Editing a minibinder against a PIN-domain protein from Desulfallaceae

The target is a predicted nucleic acid-binding protein containing a PIN domain, a fold often found in nucleases. The binder is a 92-residue minibinder. Every structure and outcome below is computed, not measured: these are plausible predictions from a structural model, and none has been verified.

Target sequence: MDSGAVFALLCRSDKNHAPALAGLRKLQKQRALPVLTNYLLAETHALLSARLGPDAARMWVRHNIWPVERATEEDEKRAREILLSGRGGDCTFTDAVSFAVMERLGVDTAFTFDENFARYGFNTAETV

Starting binder sequence: GGGVLVFRKGAPKEYEEEFKKLSPKDKVIEIAKFWYSMAIYEIFPEDQEISPEEALEELIDEIVEEILENVEGVDPEEVREYLRKKFEKILQ

Predicted starting complex, target first:
Amino acid sequence: MDSGAVFALLCRSDKNHAPALAGLRKLQKQRALPVLTNYLLAETHALLSARLGPDAARMWVRHNIWPVERATEEDEKRAREILLSGRGGDCTFTDAVSFAVMERLGVDTAFTFDENFARYGFNTAETV
Amino acid sequence: GGGVLVFRKGAPKEYEEEFKKLSPKDKVIEIAKFWYSMAIYEIFPEDQEISPEEALEELIDEIVEEILENVEGVDPEEVREYLRKKFEKILQ
């Protein structure tokens, strides 16, 4: 089962909890700004609800102030191209949308434990 | 896949130069803003052994240390009171 970075931050028993918190603190010291896509916002809420219960998911939505970048129609078209080309490997559609948004915005780094980001060519949390 | 955060584009050096121009008070506000965006991950993890109120006080201690390392001419007690007021609404 794949765990997301936000899930790892909110679940002390997750093996990635300490690395996630340390990574987030590094981002703060660098004055970096985390940003979610609207796809990632929805996926994260669903993951938190399933794994930590609906109250934890609601708490996160209530208190999250990280900006949400809305994927455009062109991002979604590009994401389909990424999936169908095989360039994304076994990434999910949510991952492919993230890749498309990052390409459009010129963002080269993701805070994630998902190895598909590095495979696609982005820097990840362990390299920030 | 899992949760993926998209990192804002920008050179840290340009941000650092803008930060240096800020007054001491505005530097405190800027540091506190970034910590506020992270606060729920310090205060509310599932299975935490300490209360949210205790976690908040530990977080404030750490933010004060960072502020004192990066900002000259500020009173630690005034900074602590500012942080407590800013962050208390997370406990509501």

In the starting pose, the binder's helix 2 does most of the work. Y41 sits among target residues L9, L10, L24, W60 and W66 and hydrogen-bonds to W60. Around it, F34, W35 and M38 pack along Q28 and its neighbours, Y36 and S37 pack on I65, I40 on H63 and F44 on M59. E42 and E62 form salt bridges with target R25, and E66 forms one with R31. The loop after helix 2 leans on R12 and H17, while strand 1 touches the target chiefly through F7, on V107.

The first mutant carries V6I, F19D and I90H. In the parent sequence all three residues make only light contact: V6 with L33, V107 and T109, F19 with R31, and I90 with H63. Together, the edits are predicted to render the binder less potent at binding the target than the parent sequence, which stays in place. The model gives no reliable pose, so no new contacts can be read. One possible reason is that F19D trades a large hydrophobic side chain for a charged one, but the edits cannot be separated.

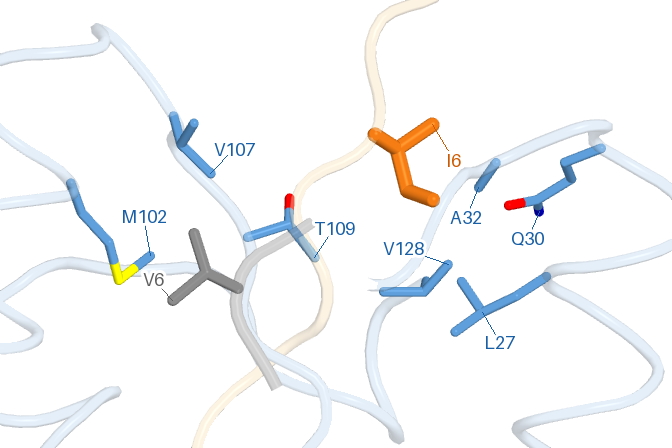
V6I, with the variant laid onto the earlier design's pose, near target residues L27, V107 and T109; old side chain gray, new one orange, target residues blue. The close-ups each come from a single predicted structure, whose polar contacts are dashed; the discussion ignores those that don't recur across predictions.

The next mutant combines L5K, K9R and Y15F. L5 lightly touches P34, V35 and T109, K9 has no steady contact, and Y15 packs on R31. Predicted binding of the target deteriorates after these edits, and the parent sequence is kept. F15 still packs on R31. K5 pairs with V35 through its backbone and lies against M102, L105 and V107, so contacts are not lacking; a likely drawback is a charged side chain among hydrophobic ones.

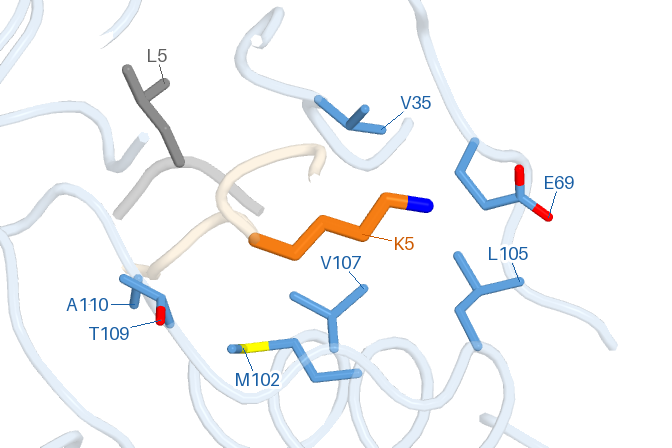
L5K, with the old binder laid onto the new pose, beside target residues V35, M102, L105 and V107.

F34W and P45A come next. F34 packs on Q28 and R31 from helix 2, and P45 packs on R12 and H17 from the loop that follows. With both edits, the binder likely ranks alongside the parent sequence, which is not replaced. W34 spreads further, adding A32, L33 and P34 to its contacts, while A45 only grazes the loop's old partners. The wider aromatic surface may offset the weaker loop contact.

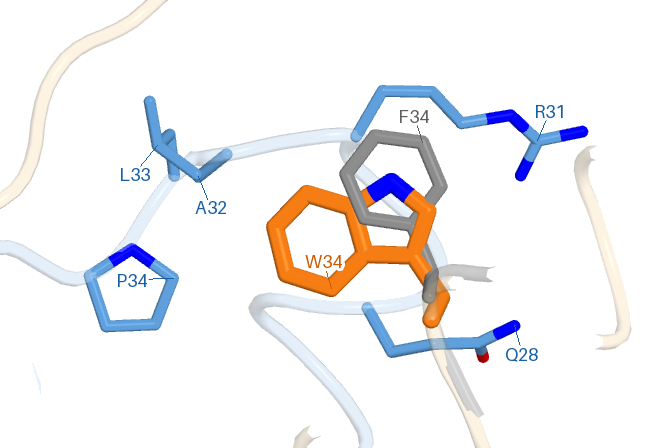
F34W and target residues Q28, R31, A32, L33 and P34.

Another mutant has R8M and Q48D. R8 makes no steady contact, and Q48 packs on R12. As far as predicted binding goes, the pair is detrimental, and the parent sequence stands. M8 now packs on A32 and T109, but D48 loses R12, F44 loses M59, P45 loses H17, and E66 loses its salt bridge with R31. This thinning of contacts elsewhere probably outweighs what methionine gains.

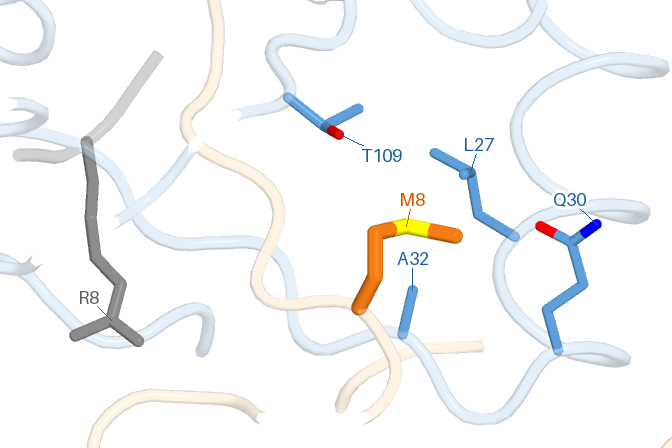
R8M, with the old binder laid onto the new pose, near target residues L27, Q30, A32 and T109.

S37A and E42S both fall in helix 2. S37 packs on I65 and makes a backbone hydrogen bond to W66, and E42 holds its salt bridge with R25. Predicted binding by this variant trails that of the parent sequence by a wide margin, so neither edit is carried forward. No trustworthy pose is available. Serine cannot replace the glutamate's charge, but whether that, the change at S37 or both cause the drop remains open.

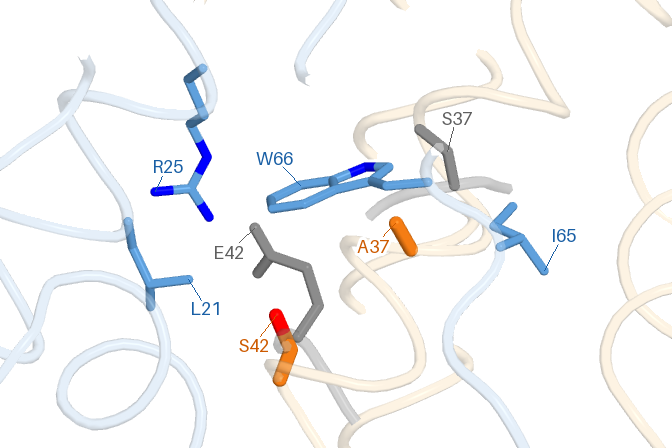
S37A and E42S with target residues L21, R25, I65 and W66.

L5G, E42R and E46D are tried together. L5 still makes only light contact, E42 bridges to R25, and E46 pairs backbone to backbone with L10. The edits may leave the binder about as potent at binding the target as the parent sequence, which remains the reference. G5 just brushes V35, D46 keeps the pairing with L10, and R42 places a positive charge close to R25. The contacts do not explain why this apparent repulsion costs so little.

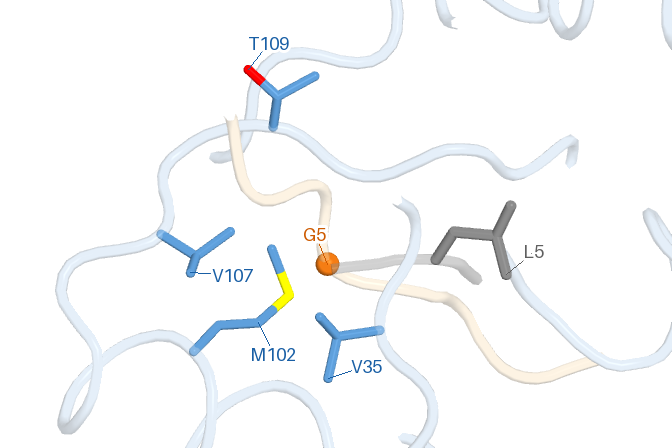
L5G, with the old binder laid onto the new pose, near target residues V35, M102, V107 and T109.

The following mutant brings G2N, V6L and Y41L. G2 lies lightly against L40, E43 and D114, V6 against L33, V107 and T109, and Y41 fills its pocket of leucines and tryptophans while bonding to W60. Predicted binding of the target deteriorates, and the parent sequence is retained. The new pose is too uncertain to read. Leucine has neither the aromatic ring nor the hydroxyl of Y41, a plausible though unisolated reason.

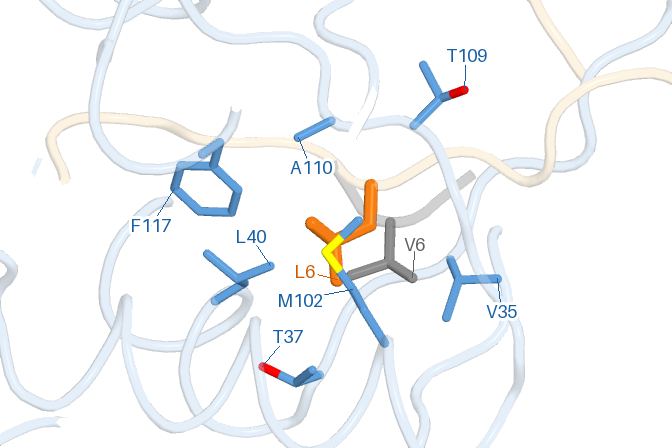
V6L and target residues including V35, M102, T109 and A110.

Now F7K, F34Y and M38L are combined. F7 packs on V107, F34 on Q28 and R31, and M38 on L24 and Q28. With these edits, the binder likely ranks far above the parent sequence, so all three are carried forward. K7 pairs with L33 through its backbone and packs on V35; Y34 touches R31 and L33; L38 covers L24, R25 and Q28. S37 loses its packing on I65. The new strand pairing may matter most, but nothing here separates the edits.

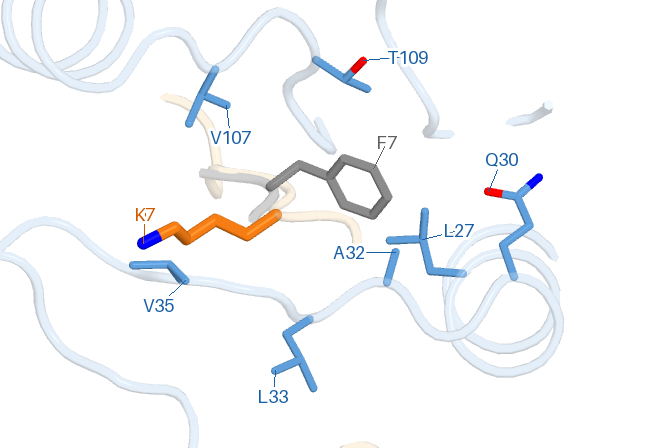
F7K with target residues L33, V35, V107 and T109 among those drawn.

On this new parent sequence, L5F, F44I and E66K are introduced. L5 now pairs with V35 through its backbone and packs on V35, T37, M102 and V107; F44 packs on M59, and E66 bridges to R31. As far as predicted binding goes, the combination is strongly detrimental and is dropped. F5 keeps the pairing and fits among V101, M102, L105 and V107, and I44 still reaches M59. K66 has no steady contact; placing a positive charge where an acid faced R31 is a likely part of the problem.

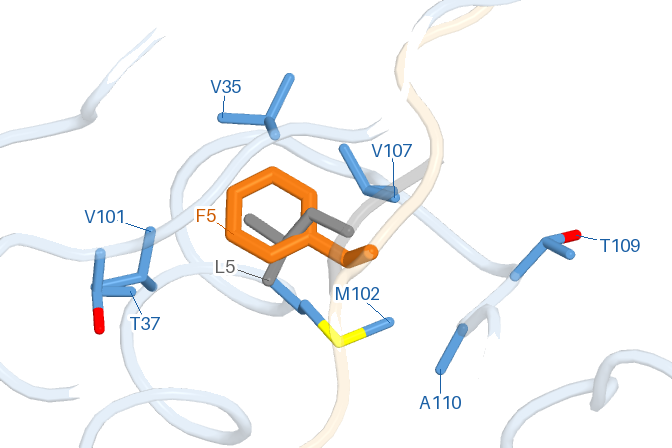
L5F beside target residues V35, V101, M102 and V107.

K7R and L38Y form the next pair. K7 has its backbone pairing with L33 and its packing on V35, while L38 packs on L24, R25 and Q28. Predicted binding by this variant trails that of the parent sequence, which is kept. R7 preserves both contacts and adds V107. Y38 reaches P34 and W66, and its side chain bonds to the backbone of A32, yet Y34 loses L33 and W35 loses R25. The bulkier tyrosine may be disturbing its neighbours.

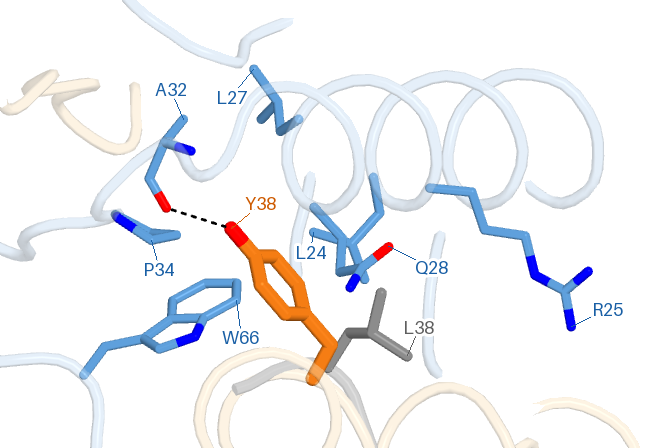
L38Y and target residues L24, Q28, A32, P34 and W66.

L5A and K89Y pair a strand edit with one in helix 4. L5 has the contacts just described, and K89 only brushes H63. The edits may render the binder equally potent at binding the target, and the parent sequence is unchanged. A5 keeps the backbone pairing with V35 but packs only on M102, whereas Y89 now packs on H63. That aromatic contact may compensate for the smaller side chain in the strand.

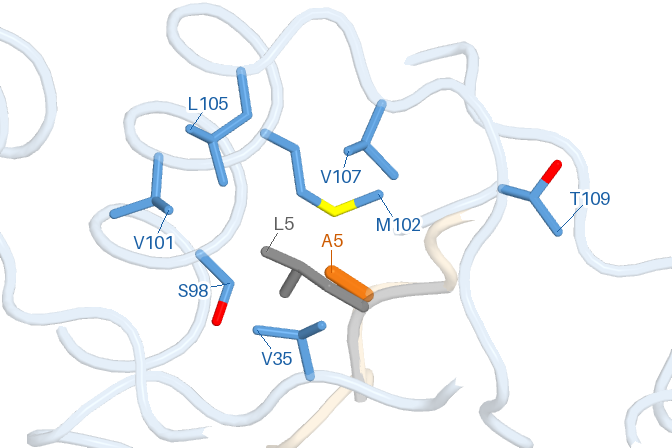
L5A near target residues V35, M102, L105 and V107.

R8K and K9Q alter neighbouring loop residues. R8 hydrogen-bonds to Q30, and K9 lightly touches R31. Predicted binding of the target remains comparable after these edits, and neither is carried forward. K8 swaps the Q30 contact for a salt bridge with D108 and a hydrogen bond to T109, and Q9 packs on R31. Keeping a positive charge at position 8 probably helps the mutant hold level.

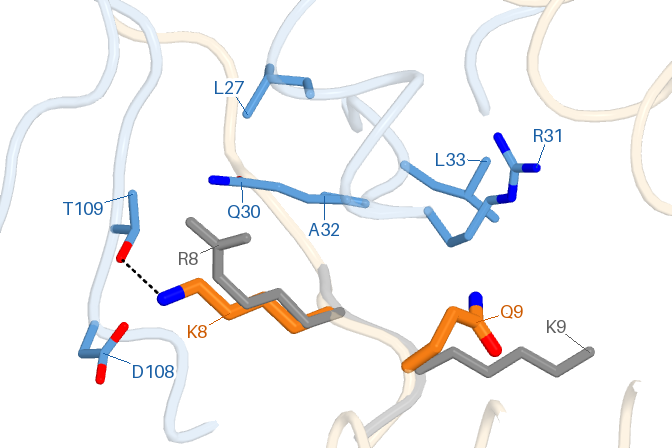
R8K and K9Q with target residues Q30, R31, D108 and T109 among those drawn.

E46Y and E66I replace two acids. E46 pairs with L10 through its backbone and packs on L52, and E66 bridges to R31. With both edits, the binder likely ranks far below the parent sequence, which is retained. Y46 keeps its contacts and adds A56, but I66 touches nothing steadily. E30 picks up a salt bridge with R31, while S37 loses its backbone bond to W66 and P45 its packing on R12. Isoleucine cannot answer the charge of R31, which may contribute.

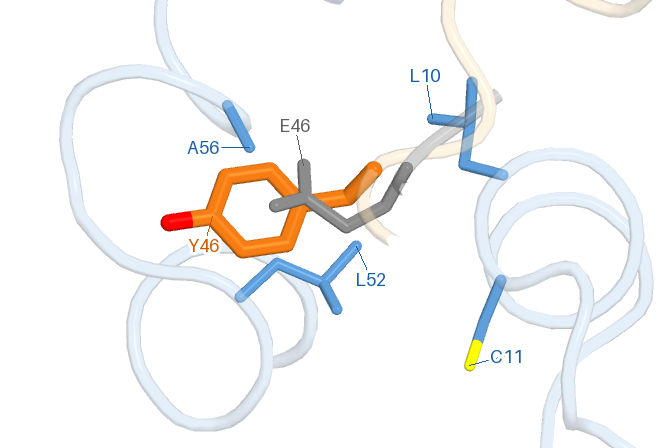
E46Y and target residues L10, C11, L52 and A56.

The next mutant contains K7H, Y34H and L38P. K7 pairs with L33 and packs on V35, Y34 packs on R31 and L33, and L38 on L24, R25 and Q28. As far as predicted binding goes, the set is highly detrimental, and the parent sequence stays. H7 keeps only the backbone pairing, H34 only R31, and P38 only L24. Proline within a helix disrupts its hydrogen bonding, so L38P is a likely contributor, though it is not isolated.

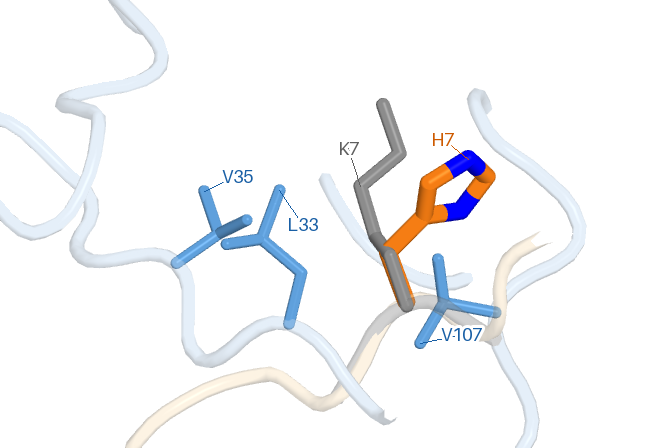
K7H and target residues L33, V35 and V107.

G10L and F44Y come together. G10 has no steady contact with the target, and F44 packs on M59. Predicted binding by this variant surpasses that of the parent sequence, so both edits are carried forward. L10 of the binder still makes no steady contact, Y44 keeps its place on M59, and E46 even loses its packing on L52. The contacts do not explain the gain, and it cannot be assigned to either edit.

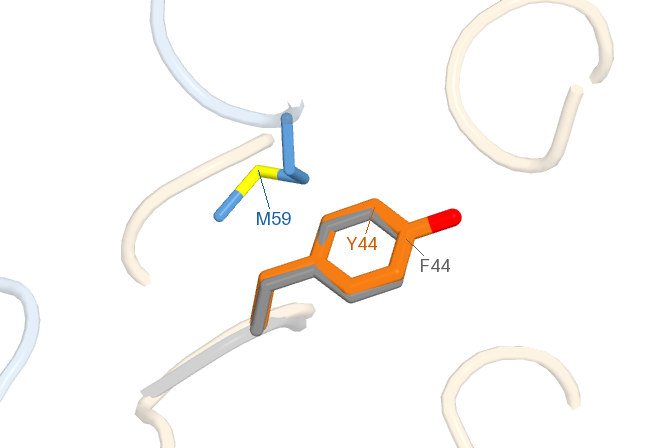
F44Y and target residue M59.

I50E, E58R and E66D follow, now on the updated parent sequence. I50 and E58 touch nothing steadily, while E66 bridges to R31. The edits may leave the binder as potent at binding the target as the parent sequence, which is not replaced. E50 and R58 remain without contacts, and D66 merely grazes Q28, perhaps because its side chain is shorter. P45 gains L10 and E46 regains L52, while V4 loses L36 and L5 loses T37.

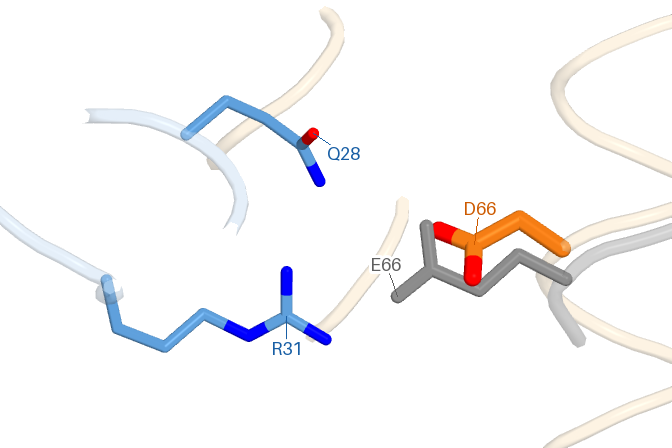
E66D and target residues Q28 and R31.

I40V and P45L are next. I40 packs on H63, and P45 on R12 and H17. Predicted binding of the target deteriorates after these edits, and the parent sequence is kept. V40 still packs on H63, and Y44 reaches that residue too, but L45 barely meets H17. Weaker loop contact may be the cause, although P45A thinned the same contacts at no predicted cost when F34W came with it.

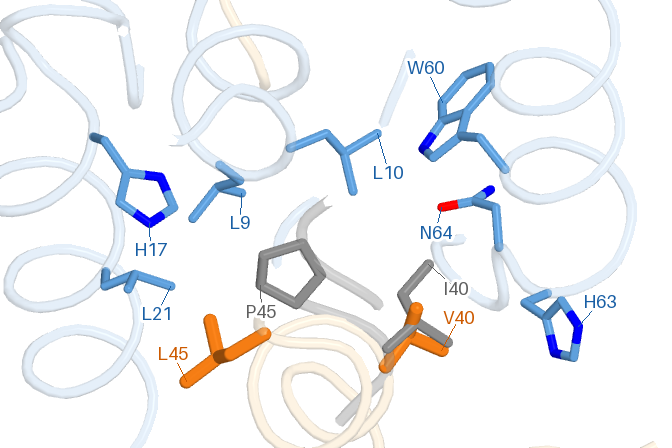
P45L and I40V with target residues L10, H17, W60 and H63 among those drawn.

G3R, Y41K and I90V make up another mutant. G3 lies lightly against a mostly hydrophobic patch that includes L40, A110, F111 and F117; Y41 occupies its pocket and bonds to W60; I90 makes a backbone hydrogen bond to H63. With these edits, the binder likely ranks far below the parent sequence, so none is adopted. No dependable pose emerges. Two long, positively charged side chains in largely hydrophobic surroundings offer a reasonable explanation, though the edits are not separated.

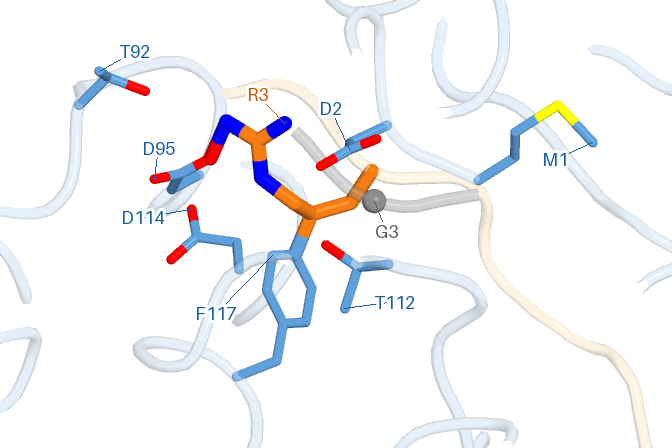
G3R and target residues D2, D95, T112, D114 and F117 among those drawn.

The best design overall is therefore the starting sequence with F7K, G10L, F34Y, M38L and F44Y, predicted to bind far better than the start.

Final binder sequence: GGGVLVKRKLAPKEYEEEFKKLSPKDKVIEIAKYWYSLAIYEIYPEDQEISPEEALEELIDEIVEEILENVEGVDPEEVREYLRKKFEKILQ

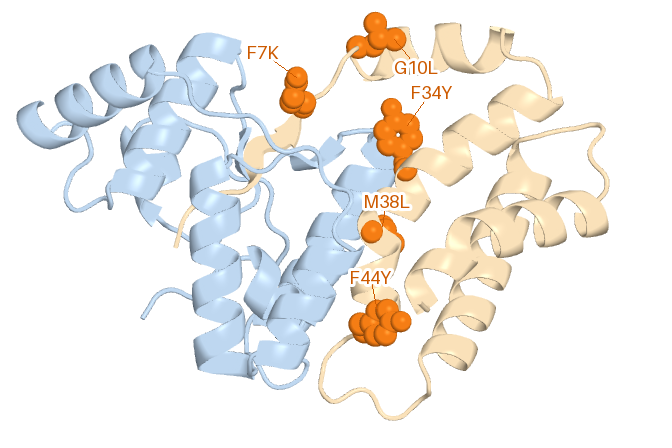
The whole final complex, with the target pale blue, the binder pale orange, and the side chains that differ from the start shown as orange spheres.

For this target, the predictions favor a binder that joins a paired strand to a largely aromatic and hydrophobic helix. In the strand, V4, L5, V6 and K7 pair by backbone with F111, V35, T109 and L33 of the target. Position 5 tolerates glycine or alanine, so its side chain seems less important than the pairing; lysine and phenylalanine there appear only in weaker combinations. Valine at position 6 is the safer choice, and lysine at 7 looks better than arginine or histidine, though neither point is isolated. Next to the strand, G2 and G3 are best left small, and position 8 seems to suit a positive charge.

In helix 2, Y41 is the centrepiece: an aromatic side chain that can also hydrogen-bond to W60. Leucine and lysine there both accompany losses. Position 34 suits a tyrosine or another large aromatic, position 38 a compact hydrophobic such as leucine, and position 44 an aromatic on M59. Proline inside this helix is best avoided. S37 is worth keeping for now, as is P45, although alanine at 45 is tolerated in one combination.

Acids at 42, 62 and 66 complement R25 and R31, but no single bridge looks indispensable: E42R and E66D each appear in mutants that hold level. Lysine or isoleucine at 66 is a poorer bet. Since most edits were tested in groups, these preferences are best treated as starting points for single-edit tests.